Single swaps in a minibinder against a DinB-like protein

The target was a DinB-like domain-containing protein from Cytophagales.

Target sequence: MRVEVDRITSLLTAIYDGEAWHGPSTQEILTGITPEMAVFRPSPTVHNIAELAVHLTNWRIFVLEKLTDSVSFDIILNSEADWSVINELTDDKWQEILDNLQETQEELVETLGRISSHKLNDQVPGRRYNYYTLLHGMLHHEAYHSGQMAHLKKMLV

Starting binder sequence: SDTALDRAMRAILLTRLHRLLKVPRDDPGYELSRERRRRVAKRMLRVADSERTIAYIRAVLREVA

All structures and binding effects here were computed, and experiments might show otherwise.

The first step swapped binder Asp6 to Glu, in the first helix, and computed binding went down. Both side chains formed a salt bridge with target Lys93, so the contacts did not explain the drop. The longer, more flexible glutamate may have cost more to hold in place. Asp6 was kept.

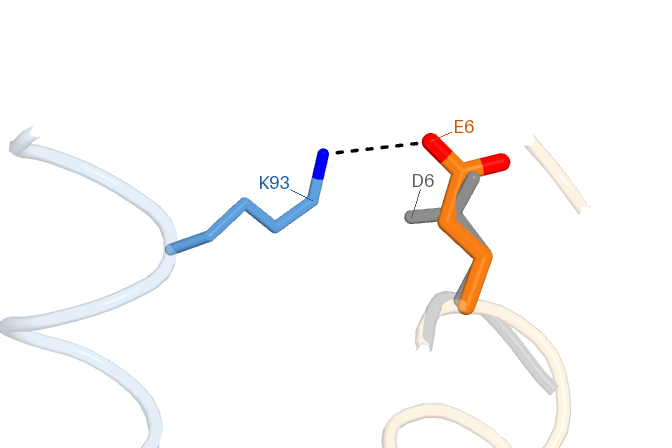
Binder Asp6 to Glu beside target Lys93, with the old side chain gray, the new one orange and the target blue. Throughout, dashed lines are the polar contacts of just the one model drawn; a bond that most other predictions lack is treated as absent in the text.

Arg43 to Lys, in the binder's second helix, left predicted binding about the same. Arginine paired with target Glu103, while lysine formed salt bridges with both Glu103 and Asp99. Either positive side chain appeared to suit this acidic patch, and Arg43 stayed.

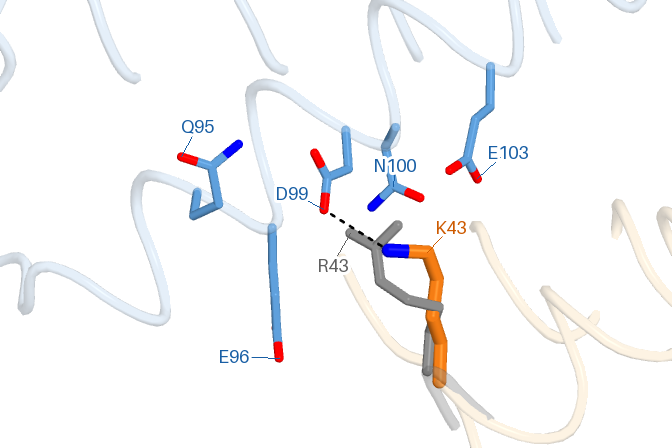
Binder Arg43 to Lys near target Glu96, Asp99 and Glu103.

Swapping Arg37 to Met, in the same helix, gave a better predicted binder. Neither residue held a lasting contact with the target, so the gain may have arisen within the binder itself. This variant became the parent sequence, the base for further swaps and comparisons.

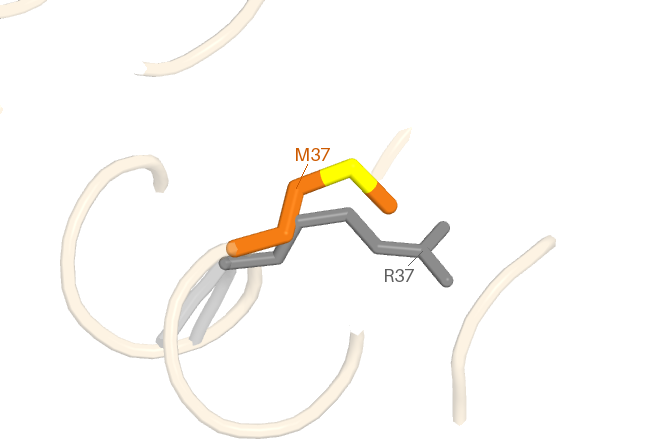
Binder Arg37 to Met, with no target residue close enough to draw.

Ala8 to Leu, in the first helix, ranked lower and was dropped. Alanine grazed target Val54 and Ser84, and leucine added only glancing contact with Asn58 and Ile75. Meanwhile binder Leu5 lost its packing against target Lys93 and Ile97, and binder Arg7 its salt bridge to target Glu80, suggesting that the added bulk unsettled its neighbors.

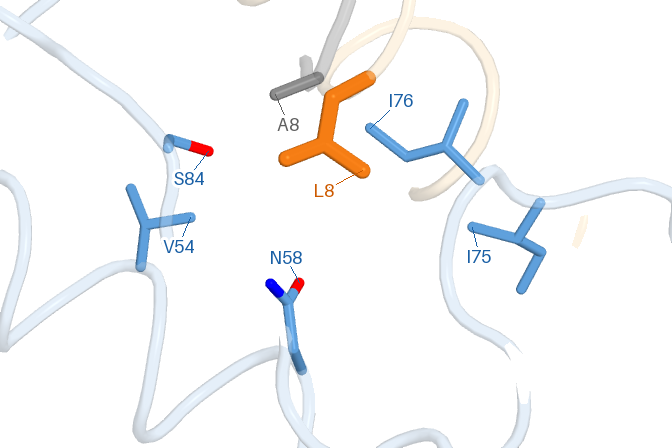
Binder Ala8 to Leu among target Val54, Asn58, Ile75 and Ser84.

His18 to Arg, further along that helix, was predicted to impair binding severely. Histidine had no persistent partner, whereas arginine formed a salt bridge with target Glu65 and hydrogen bonds to Ser70 and Ser72. However, the binder shifted. Despite some new packing, its Leu5, Asp6 and Met9 parted from target Ile86, Lys93 and Ile97, respectively, which may have outweighed the gains. His18 remained.

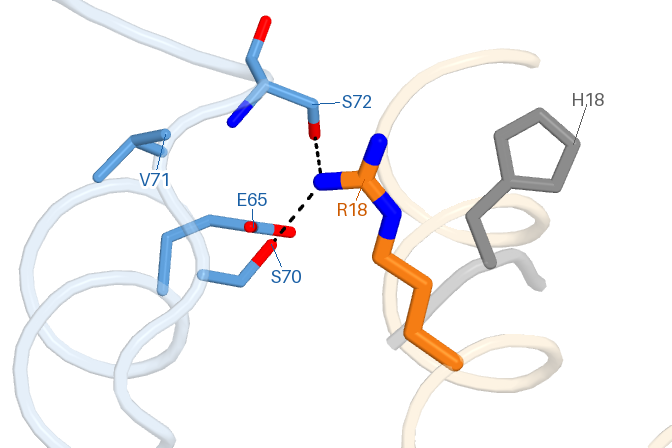
Binder His18 to Arg near target Glu65, Ser70 and Ser72.

Asp27 to Tyr, in a binder loop, gave a poorer predicted binder. Tyrosine lay against target Arg114, with which aspartate had formed a salt bridge. A neutral ring apparently could not replace the charge pair, and Asp27 was retained.

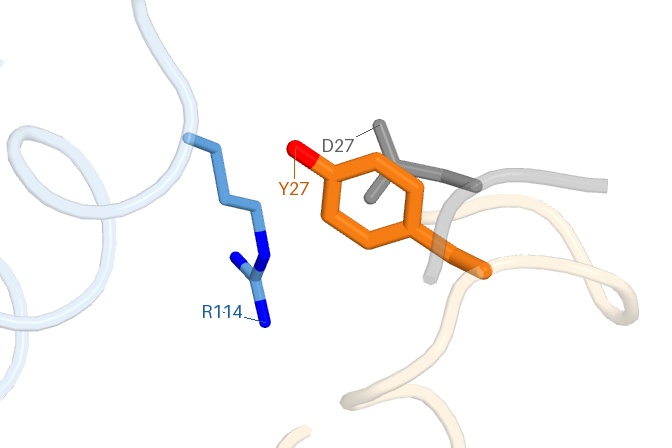
Binder Asp27 to Tyr beside target Arg114.

With Arg19 to Asn, in the first helix, computed binding fell sharply. The long arginine rested against target Leu64 and Glu65 and paired with Glu107, while the short, neutral asparagine only hydrogen-bonded to Ser70. Binder Leu32 also left target Glu110. Both reach and charge probably mattered, and the swap was discarded.

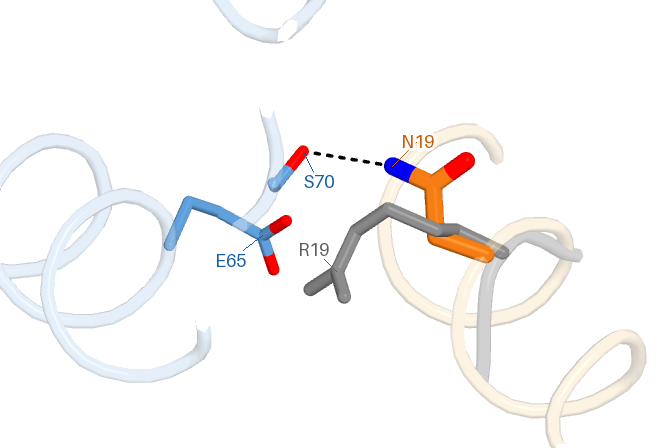
Binder Arg19 to Asn near target Glu65 and Ser70, with the parent superimposed on the variant's pose.

The next step, Arg36 to Thr in the second helix, ranked higher. Arginine had formed salt bridges with target Glu106 and Glu110 and leaned on Glu107, whereas threonine had no lasting partner. The binder repositioned, bringing its Ala4 against target Ile86, its Leu5 against target Glu96 and its Arg7 into a hydrogen bond with target Ser84. Binder Leu5, Asp6 and Met9 lost the same contacts as with Arg18, so those losses alone did not decide either outcome. Releasing the salt bridges may have let the first helix settle more favorably. Thr36 joined Met37 in the parent sequence.

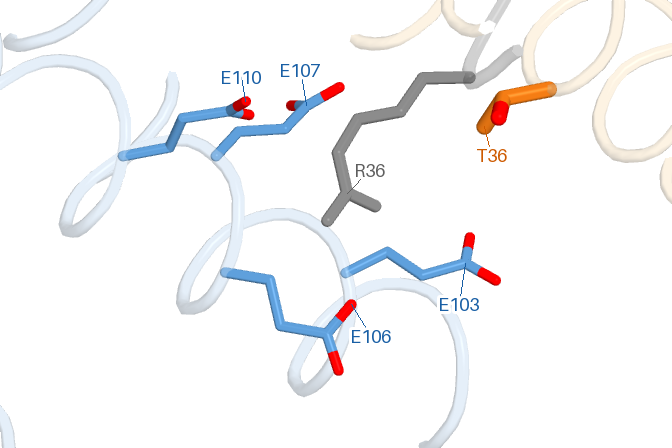
Binder Arg36 to Thr near target Glu106, Glu107 and Glu110.

Ala8 to Leu, repeated on this parent sequence, was expected to hurt binding greatly. Alanine lightly brushed target Val54, Asn58 and Ile61, but the leucine variant could not be placed reliably on the target. Both tests suggested little room at this position, and Ala8 stayed.

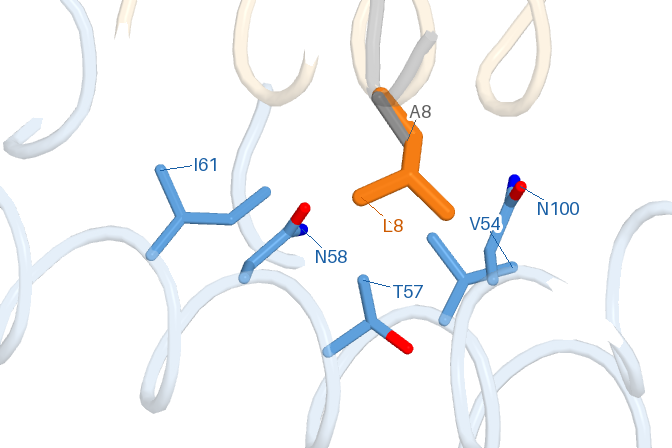
Binder Ala8 to Leu, superimposed on the parent's pose, near target Val54, Asn58 and Ile61.

His18 to Arg was also repeated, and it ranked lower. Histidine now hydrogen-bonded to target Glu65, while arginine formed a salt bridge there and a hydrogen bond to Ser72. Hydrogen bonds to the target backbone appeared elsewhere, but binder Ala4, Ile12 and Thr15 separated from target Ile86, Thr57 and Ile61, respectively. The polar gains seemingly did not repay the lost packing, and His18 was kept.

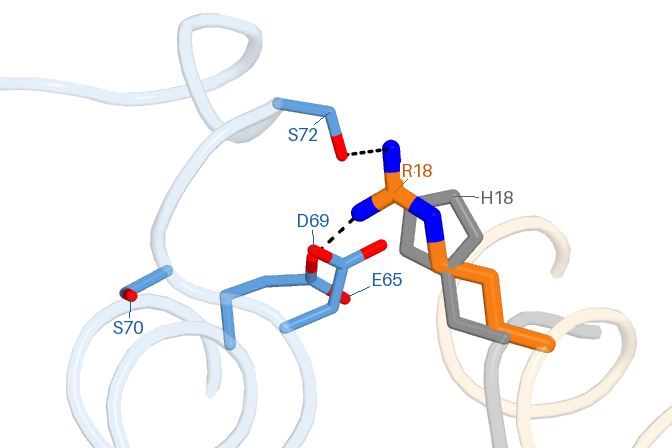
Binder His18 to Arg near target Glu65 and Ser72.

Pro28 to Asp, in a binder loop, produced a far poorer predicted binder and was dropped. Proline had no stable contact with the target, yet the variant's binding position was uncertain. The contacts offered no explanation, although the rigid proline may have shaped the loop between the helices.

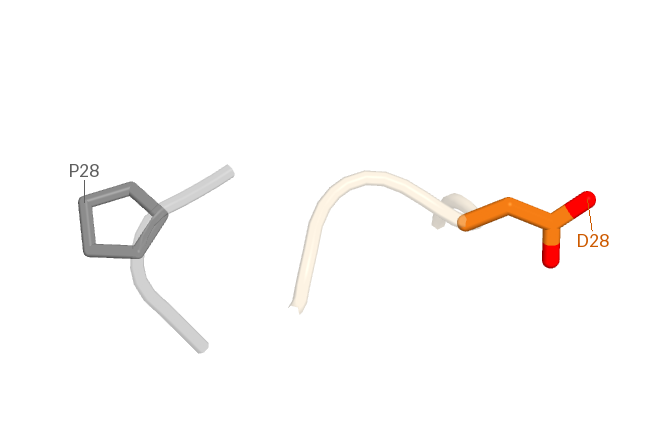
Binder Pro28 to Asp, superimposed on the parent's pose, with no target residue close enough to draw.

Computed binding went down steeply with Arg16 to Met, in the first helix. Arginine lay along target Glu107 and formed a salt bridge with it, whereas no dependable complex emerged with methionine. Because methionine is long but neutral, the missing charge was a likely cause. Arg16 remained.

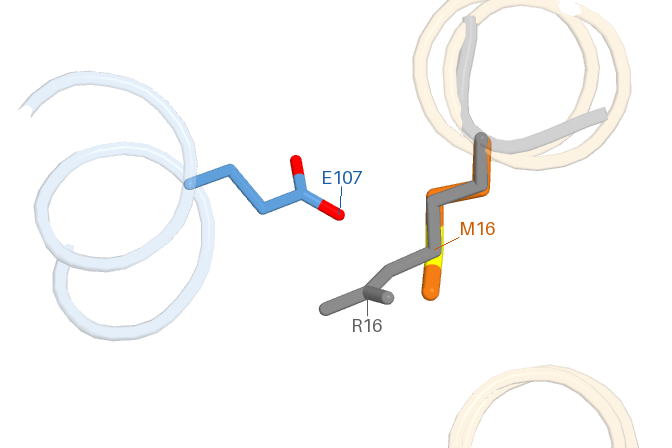
Binder Arg16 to Met, superimposed on the parent's pose, beside target Glu107.

Ala4 to Tyr, early in the first helix, ranked far lower. Alanine nestled against target Ser84 and Ile86, while tyrosine met Phe73 and Ala81 in an altered pose. Binder Met9 and Ile12 found new partners, but binder Leu5 left target Lys93 and Glu96, and binder Arg7 lost its hydrogen bond to target Ser84. The ring was probably too large for the original site, and Ala4 was retained.

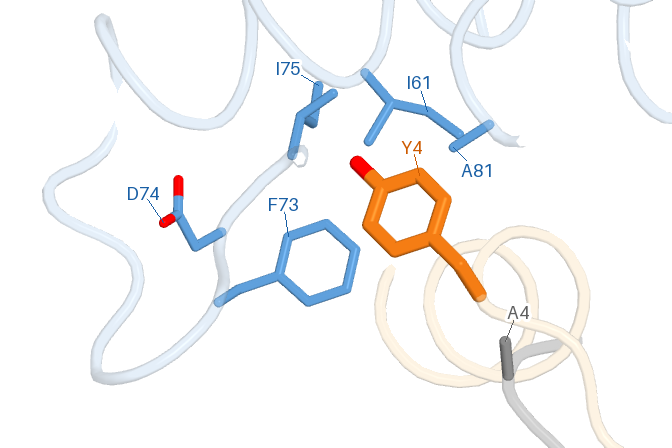
Binder Ala4 to Tyr near target Phe73 and Ala81, with the parent superimposed on the variant's pose.

Thr15 to Phe, in the same helix, was predicted to impair binding strongly. Threonine touched target Ile61 and Glu65 and hydrogen-bonded to the latter. Phenylalanine also reached target Leu64 but had no hydroxyl for that bond, and the binder moved, giving up the Ala4, Leu5 and Arg7 contacts that had arrived with Thr36. Bulk, the missing hydrogen bond or both could have been responsible. The swap was discarded.

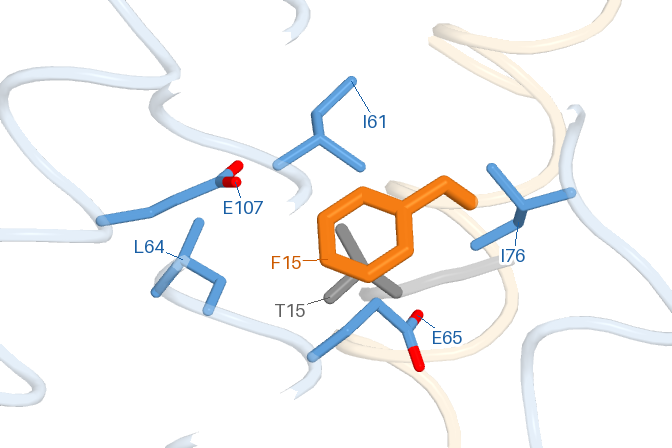
Binder Thr15 to Phe near target Ile61, Leu64 and Glu65.

With Thr15 to Ser, computed binding went up. Serine kept the packing and hydrogen bond with target Glu65 but no longer touched Ile61. The hydroxyl seemed to be the useful feature, and removing the methyl group may have eased its fit. Ser15 was carried into the parent sequence.

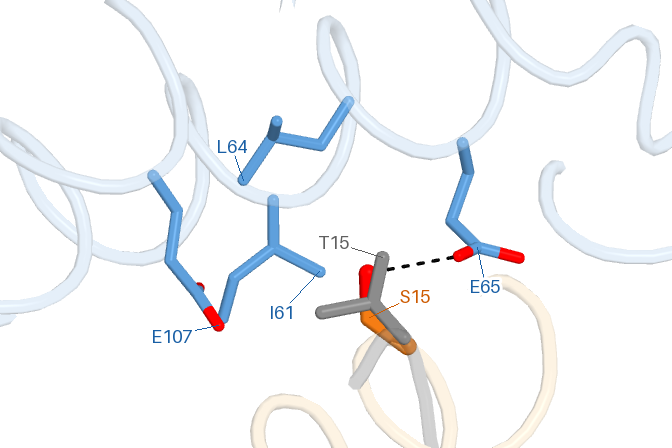
Binder Thr15 to Ser near target Ile61, Leu64 and Glu65.

Val40 to Ala, in the second helix, gave a much poorer predicted binder. Valine only skimmed target Glu103, yet the alanine variant had no well-defined placement. So light a contact hardly explained the result, and valine may instead have supported the binder's own fold. Val40 stayed.

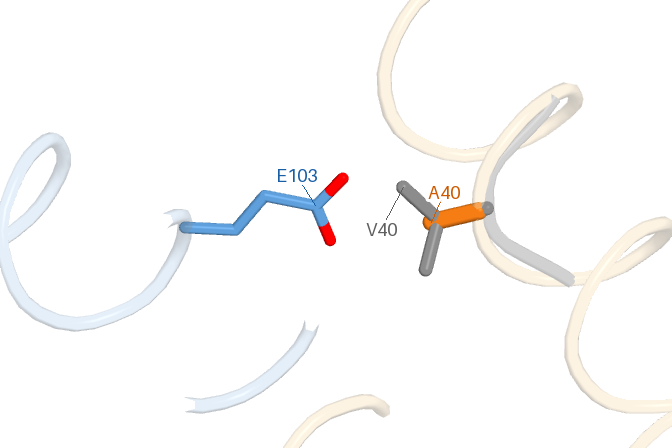
Binder Val40 to Ala, superimposed on the parent's pose, beside target Glu103.

Val47 to Leu, later in that helix, was expected to hurt binding substantially. Valine sat against target Asp92, Lys93 and Glu96, whereas leucine missed Lys93. Binder Arg43 also lost its packing and salt bridge with target Asp99, suggesting that the longer side chain disturbed this stretch of the interface. Val47 was kept.

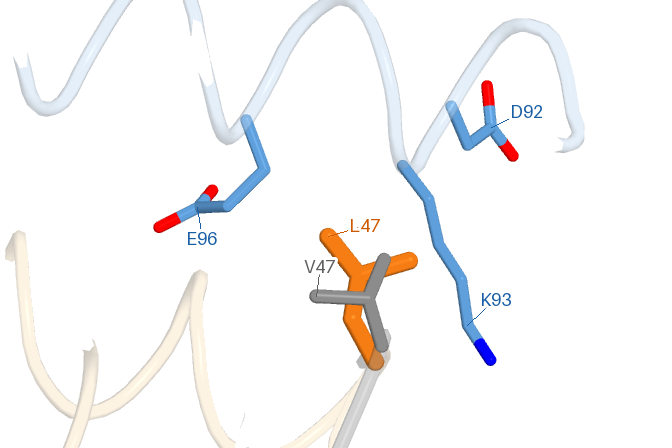
Binder Val47 to Leu near target Asp92, Lys93 and Glu96.

Arg16 to His, in the first helix, ranked far lower and was dropped. Arginine had paired with target Glu107, but the histidine variant could not be positioned with any certainty. Histidine is shorter and mostly neutral, so this step, like the methionine swap, pointed to a need for a long, positive side chain.

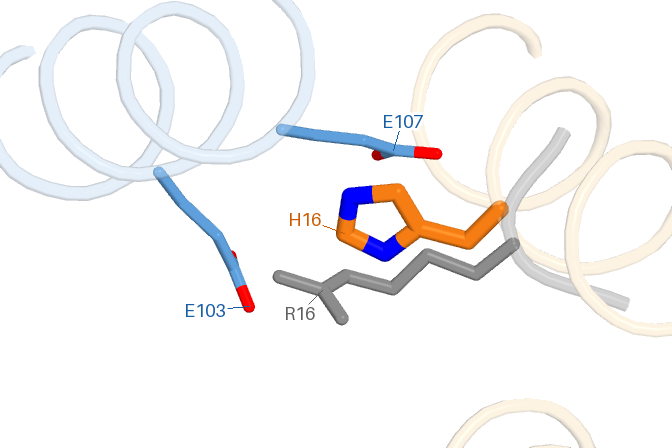
Binder Arg16 to His near target Glu103 and Glu107.

Ser15 to Asn sent computed binding down sharply. Asparagine lost serine's hydrogen bond to target Glu65 and made only faint contact with Ile61, Leu64 and Glu65. Binder Ala4, Arg7 and Ile12 also lost contacts, and binder Arg19 approached the like charge of target Arg114. Polarity alone was apparently insufficient here, and Ser15 remained.

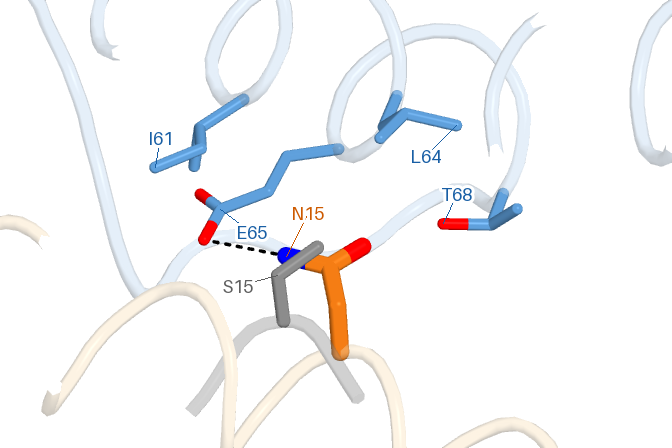
Binder Ser15 to Asn near target Ile61, Leu64 and Glu65.

The best design combined Arg37 to Met, Arg36 to Thr and Thr15 to Ser. It ranked far higher than the starting binder, and its interface was predicted with confidence.

Final binder sequence: SDTALDRAMRAILLSRLHRLLKVPRDDPGYELSRETMRRVAKRMLRVADSERTIAYIRAVLREVA

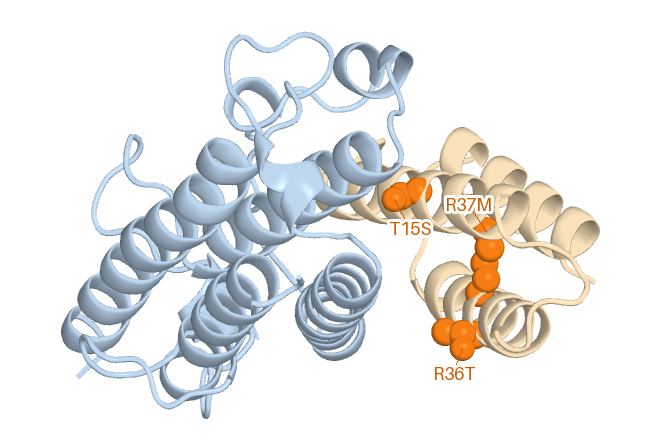
The final complex, with the target pale blue, the binder pale orange and the side chains that differ from the start as orange spheres.

Overall, the predictions favored an interface carried mainly by the binder's first helix. Its nonpolar Leu5, Met9, Ala11 and Ile12 covered a target surface including Thr57, Ile61, Glu96 and Ile97, although these binder positions were never varied. Small side chains were preferred at binder positions 4 and 8, a small hydroxyl at 15 and histidine at 18 facing target Glu65, and long, positive arginines at 16 and 19 facing target Glu107. In the second helix, the predictions favored compact valine at 47 and accepted either arginine or lysine at 43, beside the target's acidic patch. Thr36, Met37, Pro28 and Val40 were preferred in the binder despite little or no target contact, as was acidic Asp27. The swaps to avoid were those that added bulk at 4, 8, 15 or 47, removed the charge at 16 or 19, or gained polar contacts at 18 while disturbing the packing of the first helix.